# Mutating a minibinder against a TerB family protein

The binder covers a surface formed by two stretches of its target, a TerB family tellurite resistance protein from Tunicatimonas. One is the N-terminal helix, which offers leucines and a phenylalanine followed by basic side chains. The other is a polar, charged loop further along the chain, together with the start of the next helix.

Target sequence: MELLELFTGRKKKLARGHLKNLIEVAYSDGEFDSVEVDYLLSLAGRFNISEAELKNIKDNPDTIEYEPPTRDQQRFEHLYQLVNMMMIDGVIHDKEIDICKKYAQRLNLRPEFVDDMVEAIPESREKELPTDAVISRLLKLAQDRK

Starting binder, 76 residues: SLLSRKEVRREGRRILRKYGIVSEEGVDMIVEFVLEPGASKKELEKEIIDMANDHPDDPEVLSFLADVMALVREAR

Here is the predicted structure of the unmutated complex.
Amino acid sequence: MELLELFTGRKKKLARGHLKNLIEVAYSDGEFDSVEVDYLLSLAGRFNISEAELKNIKDNPDTIEYEPPTRDQQRFEHLYQLVNMMMIDGVIHDKEIDICKKYAQRLNLRPEFVDDMVEAIPESREKELPTDAVISRLLKLAQDRK
Amino acid sequence: SLLSRKEVRREGRRILRKYGIVSEEGVDMIVEFVLEPGASKKELEKEIIDMANDHPDDPEVLSFLADVMALVREAR
Repeated sequence: MELLELFTGRKKKLARGHLKNLIEVAYSDGEFDSVEVDYLLSLAGRFNISEAELKNIKDNPDTIEYEPPTRDQQRFEHLYQLVNMMMIDGVIHDKEIDICKKYAQRLNLRPEFVDDMVEAIPESREKELPTDAVISRLLKLAQDRK
Repeated sequence: SLLSRKEVRREGRRILRKYGIVSEEGVDMIVEFVLEPGASKKELEKEIIDMANDHPDDPEVLSFLADVMALVREAR
């Protein structure tokens, strides 16, 4: 039982670090939008992170040790979720793009992938493309460029 | 993979029994980790190293992770 918690514990550690980044970005202007809060709660639920845990991350961010995920697909998914949150109203400003590019570097990803995601998200929403399909296409484009 | 899913499952069960664990859910966790289609061998090895670094003073954890590492290397 204790040894098997190694797998679930690591998943939770990565999820907490990711949520810390999302909260930091969402609050960068000193305000929380209710739509951003709903997005964060939805994402926390997918990671089996309770609302109480999410509040703790928000209130005590310095207690969360950040580590980028090991797998390229996970790093790409984290960046996509960040950019998607910043574009929740359908618009993203240059300041927000610069913030996302800083977080791309934290994920050991090239900042220009943010530009690819900004281009892809409006079309994907219009065509109602599954998120997994969009991420897979973007990941393939990144691999083809090196 | 160099090992079939059945072979990975058998080795996963053997590893868990070495540590006194009888759990088919645990075997499923090992199989899903080792055969993760979205991860390369190198990525799985690094993830095991990262787990080990989270528990640097726990010899049972380190021994278990060494066994999982060997399985990843044999299966992939």

All structures are computed, and the effect of each mutation on binding is judged from a model's scoring of the interface, with nothing measured. Each variant is made from and compared with the template, meaning the best design so far.

## 1. Glu60Leu

Glu60Leu is predicted to be tolerated, with binding essentially unchanged. Glu60, in the binder's fourth helix, rests against the target's Leu3. Leucine might seem a better partner for that nonpolar side chain, but it only grazes it in the model. The position appears to contribute little with either residue, and the template keeps Glu60.

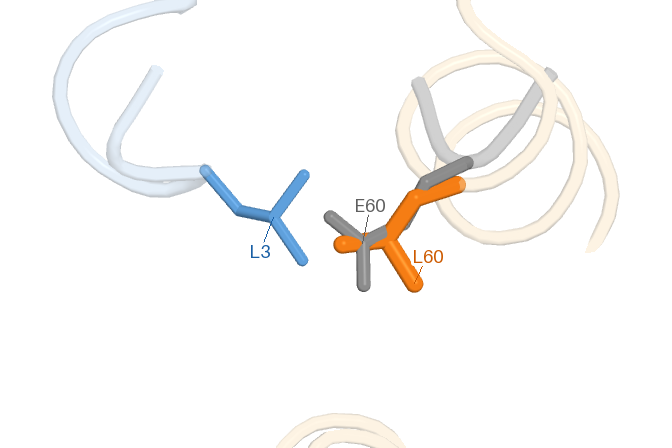
Glu60Leu beside the target's Leu3, with the old side chain in gray, the new one in orange and target residues in blue. Here and below, any dashes link polar atoms that lie close in one sampled model; the text counts only contacts that most of the models share.

## 2. Glu43Arg

Predicted affinity decreases sharply with Glu43Arg. In the template, Glu43 of the third helix lies against the target's Arg71 and hydrogen bonds to the backbone of Asp72, despite being close to that residue's negative charge. The variant cannot be placed reliably on the target. Arginine probably brings repulsion from Arg71, and it cannot accept a hydrogen bond as a carboxylate does. Glu43 stays.

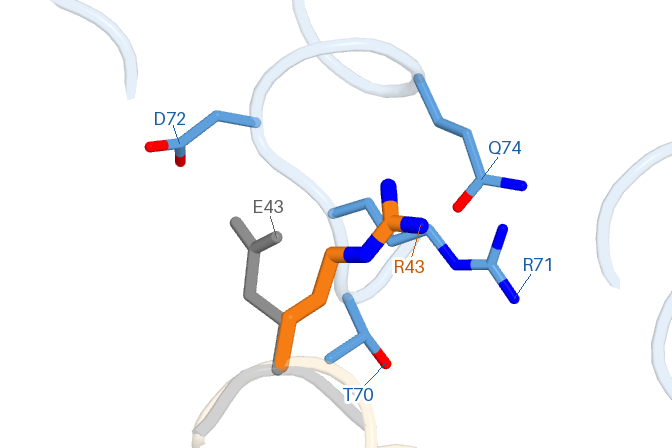
Glu43Arg laid onto the template's pose, with the target's Thr70, Arg71, Asp72 and Gln74.

## 3. Leu16Glu

Leu16Glu is predicted to be severely damaging. Leu16, in the binder's first helix, makes a hydrophobic contact with the target's Leu4, and with glutamate there the model finds no convincing complex. A charge is costly to remove from water and press against a leucine, which may explain the loss, although the binder's own core could also be disturbed. The mutation is dropped.

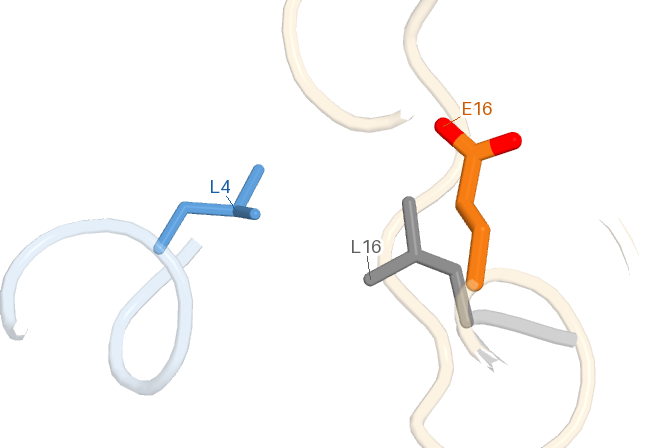
Leu16Glu superimposed on the template's pose, next to the target's Leu4.

## 4. Glu47Ser

With Glu47Ser, predicted binding is reduced. Glu47 sits one turn along the third helix from Glu43, where it contacts the target's Thr70 and forms a salt bridge with Arg71. The variant's binding mode is uncertain, so its contacts cannot be read. Serine is short and neutral, and the likely cost is the missing charge pair. The template retains glutamate.

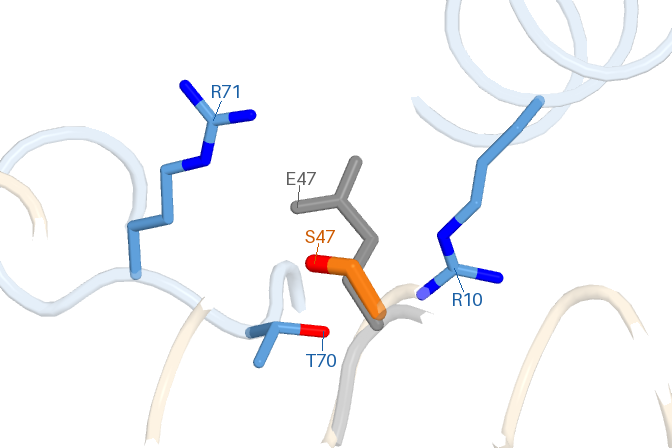
Glu47Ser overlaid on the template's pose, near the target's Arg10, Thr70 and Arg71.

## 5. Glu47Pro

Glu47Pro is far inferior to the template by the score, and it yields no dependable model of the complex. Like serine, proline cannot form the salt bridge to the target's Arg71. It also lacks the backbone NH needed for helical hydrogen bonding, so it may distort a helix that presents several interface residues. It is not carried forward.

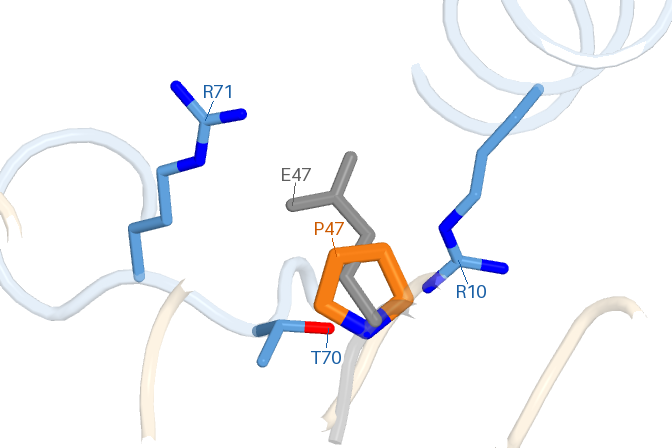
Glu47Pro placed on the template's pose, with the target's Arg10, Thr70 and Arg71.

## 6. Ile21Asn

Predicted affinity increases with Ile21Asn. Ile21, in the loop between the first two helices, leans on the target's Leu3, whereas asparagine only brushes it. Elsewhere, the binder's Met51 gains a contact with the target's Leu6, while Ile30 loses its contact with Phe7, and Glu60 and Val61 lose theirs with Leu3.

These changes do not readily explain the gain. A polar residue may suit this loop better, or let the target's helix settle differently. The variant becomes the template.

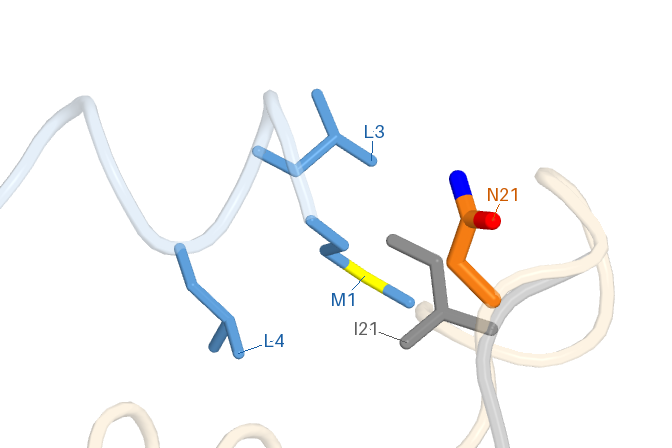
Ile21Asn with the target's Met1, Leu3 and Leu4.

## 7. Glu43Gln

Glu43Gln is predicted to be strongly damaging. Glutamine has nearly the shape of glutamate and can still form hydrogen bonds, yet the model no longer settles on a trustworthy arrangement for contacts with the target's Arg71 and the Asp72 backbone. This suggests that the negative charge itself matters, with attraction to Arg71 outweighing any repulsion from Asp72. The template is unchanged.

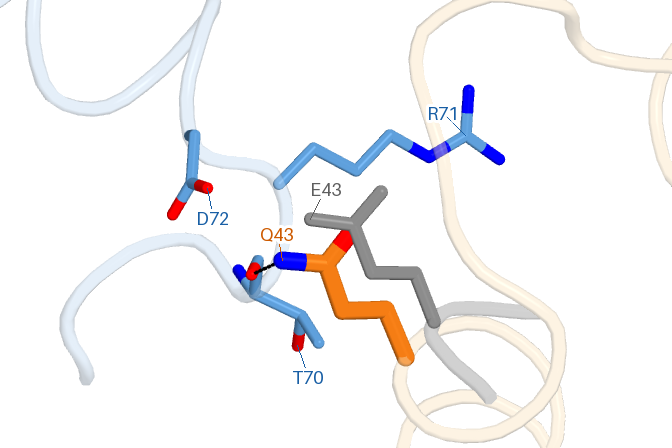
Glu43Gln with the target's Thr70, Arg71 and Asp72.

## 8. Gly38Asn

Gly38Asn is predicted to be advantageous. Gly38 lies in the loop leading into the third helix and, having no side chain, makes only marginal contact with the target's Gln73. Asparagine reaches that residue and sits against it. The added contact between two polar amides plausibly accounts for the gain, and asparagine also accommodates many of the loop conformations that glycine adopts. Asn38 joins Asn21 in the template.

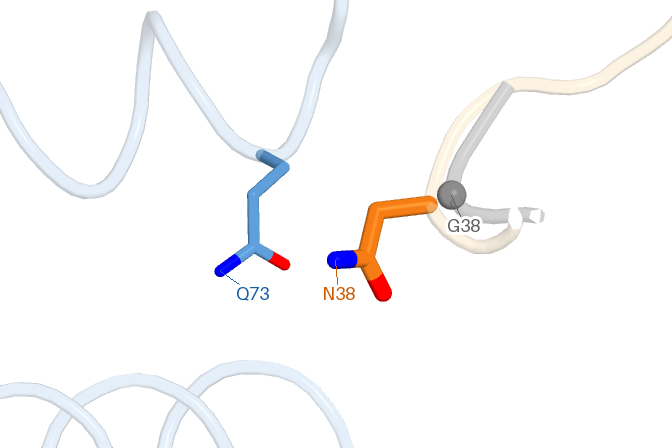
Gly38Asn beside the target's Gln73.

## 9. Glu47Asp

Glu47Asp is inferior by the score. Aspartate keeps the salt bridge with the target's Arg71 and makes a hydrogen bond to Thr70, but no longer nestles against Thr70 as glutamate does. Charge alone therefore seems insufficient. Glutamate's extra methylene probably supplies both surface contact and a more comfortable reach, and Glu47 remains.

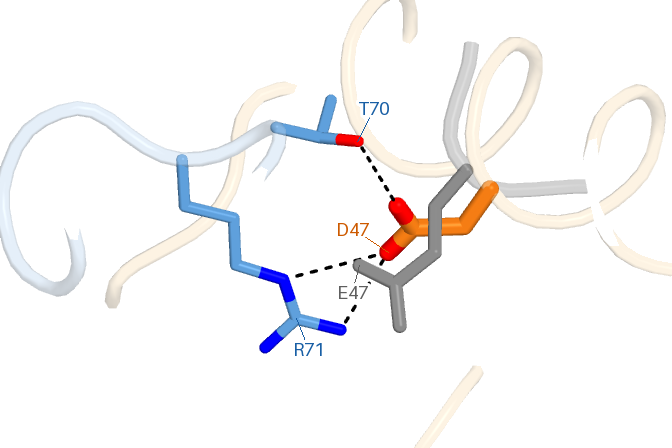
Glu47Asp with the target's Thr70 and Arg71.

## 10. Asn21Thr

Asn21Thr leaves predicted binding about the same. In the current template, Asn21 lightly touches the target's Glu2 and Leu3, while threonine skims only Leu3. Since two different small polar residues perform alike, the earlier gain may owe more to removing isoleucine than to any interaction specific to asparagine. The template keeps Asn21.

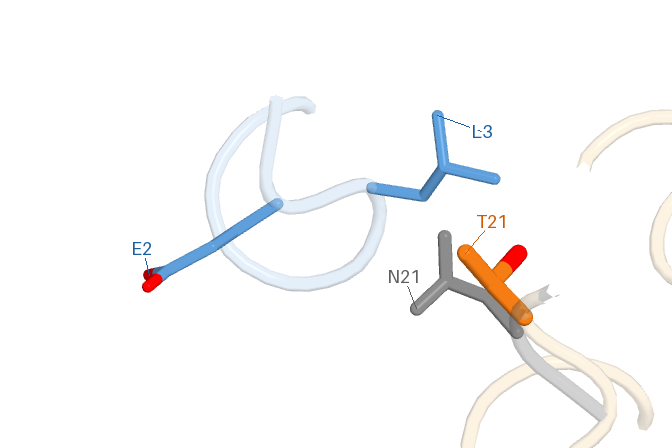
Asn21Thr near the target's Glu2 and Leu3.

## 11. Glu47Leu

Predicted binding is greatly reduced by Glu47Leu, and the variant has no well-defined placement on the target. Leucine suits a helix and could in principle cover the target's Thr70, but it offers nothing to the charge of Arg71. Nonpolar bulk appears to be a poor substitute for the salt bridge, and the mutation is set aside.

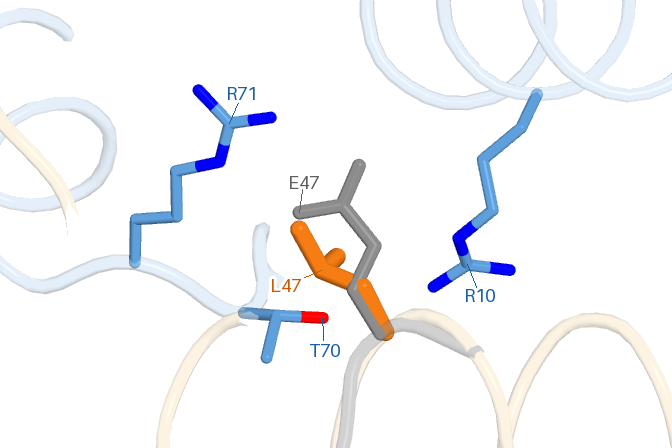
Leu47 of the Glu47Leu variant laid onto the template's pose, with the target's Arg10, Thr70 and Arg71.

## 12. Glu47His

Glu47His also brings a large decrease in predicted affinity, again without a reliable complex to inspect. Histidine can form hydrogen bonds, but its ring is bulky and mostly neutral, so it cannot replace the carboxylate that pairs with the target's Arg71. Taken together, the substitutions here suggest a need for both the charge and the length of glutamate, which is retained.

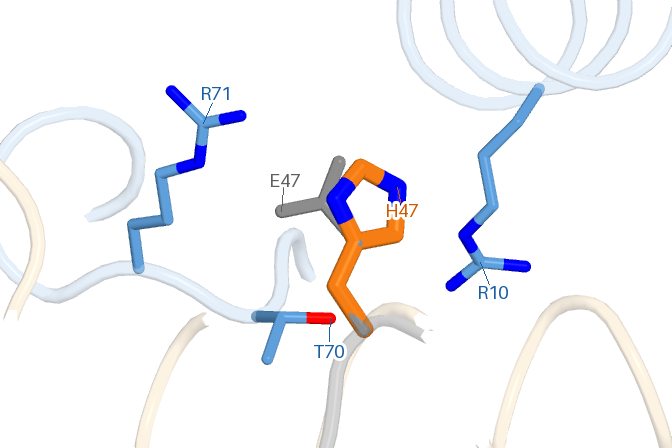
Glu47His superimposed on the template's pose, with the target's Arg10, Thr70 and Arg71.

## 13. Glu43Asp

Glu43Asp is predicted to be damaging. Aspartate still lies against the target's Arg71, but the hydrogen bond to the Asp72 backbone is gone, as is the close approach to Asp72's charge. The penalty is smaller than with arginine or glutamine. This fits a position where negative charge helps hold the binder in place and a longer side chain is needed to reach the backbone. Glu43 is kept.

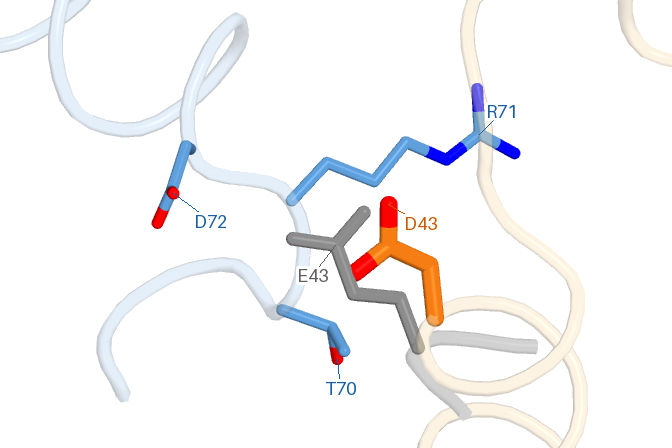
Glu43Asp with the target's Thr70, Arg71 and Asp72.

## 14. Phe64Met

Predicted binding is improved by Phe64Met. Phe64, in the fourth helix, contacts the target's Leu3, Leu6 and Phe7, while methionine keeps only Leu3. The surroundings rearrange as well. The binder's Leu16 and Met29 now meet Leu3 and its Glu25 meets Leu4, whereas Tyr19 leaves Leu3 and Asp50 fits less closely against Arg10.

A slimmer, flexible side chain may allow the target's N-terminal helix to seat better among the binder's helices, even though position 64 itself touches less. Met64 enters the template alongside Asn21 and Asn38.

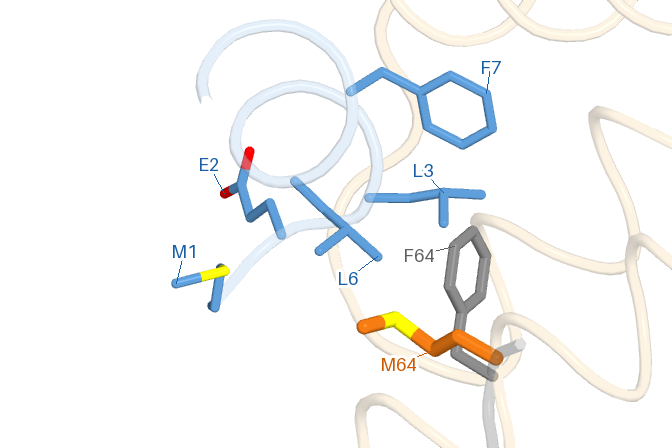
Phe64Met with the target's Met1, Glu2, Leu3, Leu6 and Phe7.

## 15. Asp54Gly

With Asp54Gly, predicted affinity decreases steeply. Asp54, at the end of the third helix, forms salt bridges with the target's Arg10 and Lys13, although the acidic Glu67 is also nearby. The model is unsure how the variant docks. Glycine removes the carboxylate and may also loosen the helix, and either effect could contribute. Asp54 stays.

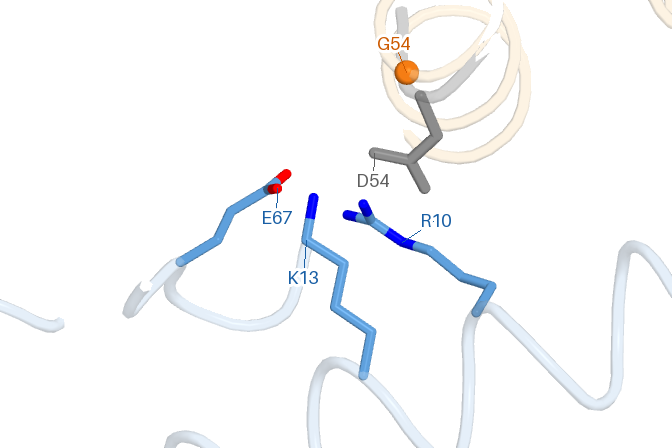
Asp54Gly overlaid on the template's pose, with the target's Arg10, Lys13 and Glu67.

## 16. Phe33Tyr

Phe33Tyr is inferior to the template by the score. Phe33, in the second helix, sits against the target's Phe7, and tyrosine preserves that contact. The binder's Lys46 also ceases to be near the like charge of the target's Arg75, which should be no disadvantage. The contacts thus leave the decline unexplained, though the added hydroxyl may be awkward in this nonpolar spot. Phe33 is retained.

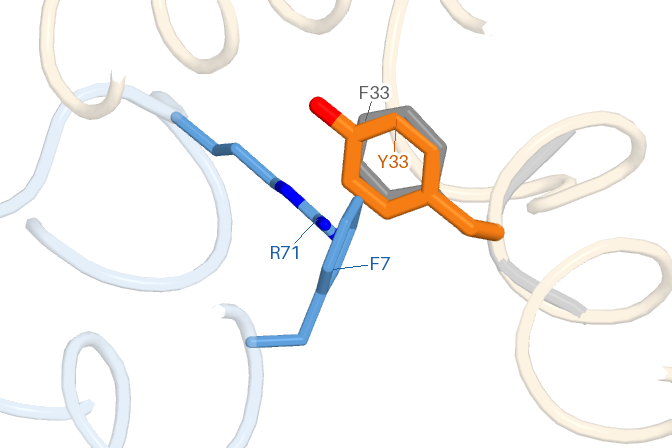
Phe33Tyr with the target's Phe7 and Arg71.

## What the predictions favor

The best design carries Ile21Asn/Gly38Asn/Phe64Met. It is far superior to the starting binder by the score, and its interface is modelled with confidence.

Final sequence: SLLSRKEVRREGRRILRKYGNVSEEGVDMIVEFVLEPNASKKELEKEIIDMANDHPDDPEVLSMLADVMALVREAR

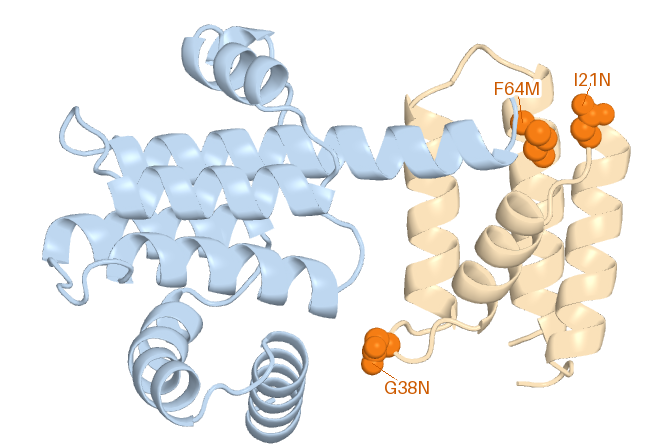
The final complex, with the target in pale blue, the binder in pale orange and the side chains at Asn21, Asn38 and Met64 as orange spheres.

Against the target's Leu3, Leu4, Leu6 and Phe7, the predictions favor a largely nonpolar surface. The binder supplies it through Leu16, Met29, Ile30, Phe33, Met51, Val61, Met64, Leu65 and Val68, though only positions 16, 33 and 64 are varied here. Leucine is preferred to glutamate at 16, phenylalanine to tyrosine at 33, and methionine to phenylalanine at 64. More hydrophobic bulk is not automatically helpful: leucine adds nothing at 60, and the loop at 21 does better with a small polar residue.

Against the target's Arg10, Lys13 and Arg71, the predictions favor acidic side chains. Glu43 and Glu47 appear to need both their charge and their full length, and Asp54 bridges to Arg10 and Lys13. Glu36 and Asp50, which are not varied, add salt bridges to Arg71 and Arg10 respectively. At the edge, Asn38 provides a small polar partner that hydrogen bonds to the target's Gln73 in the final model.

The changes to avoid, by these predictions, are a negative charge at 16, glycine at 54, proline within the third helix, and any shortening, neutralizing or reversal of the glutamates facing Arg71.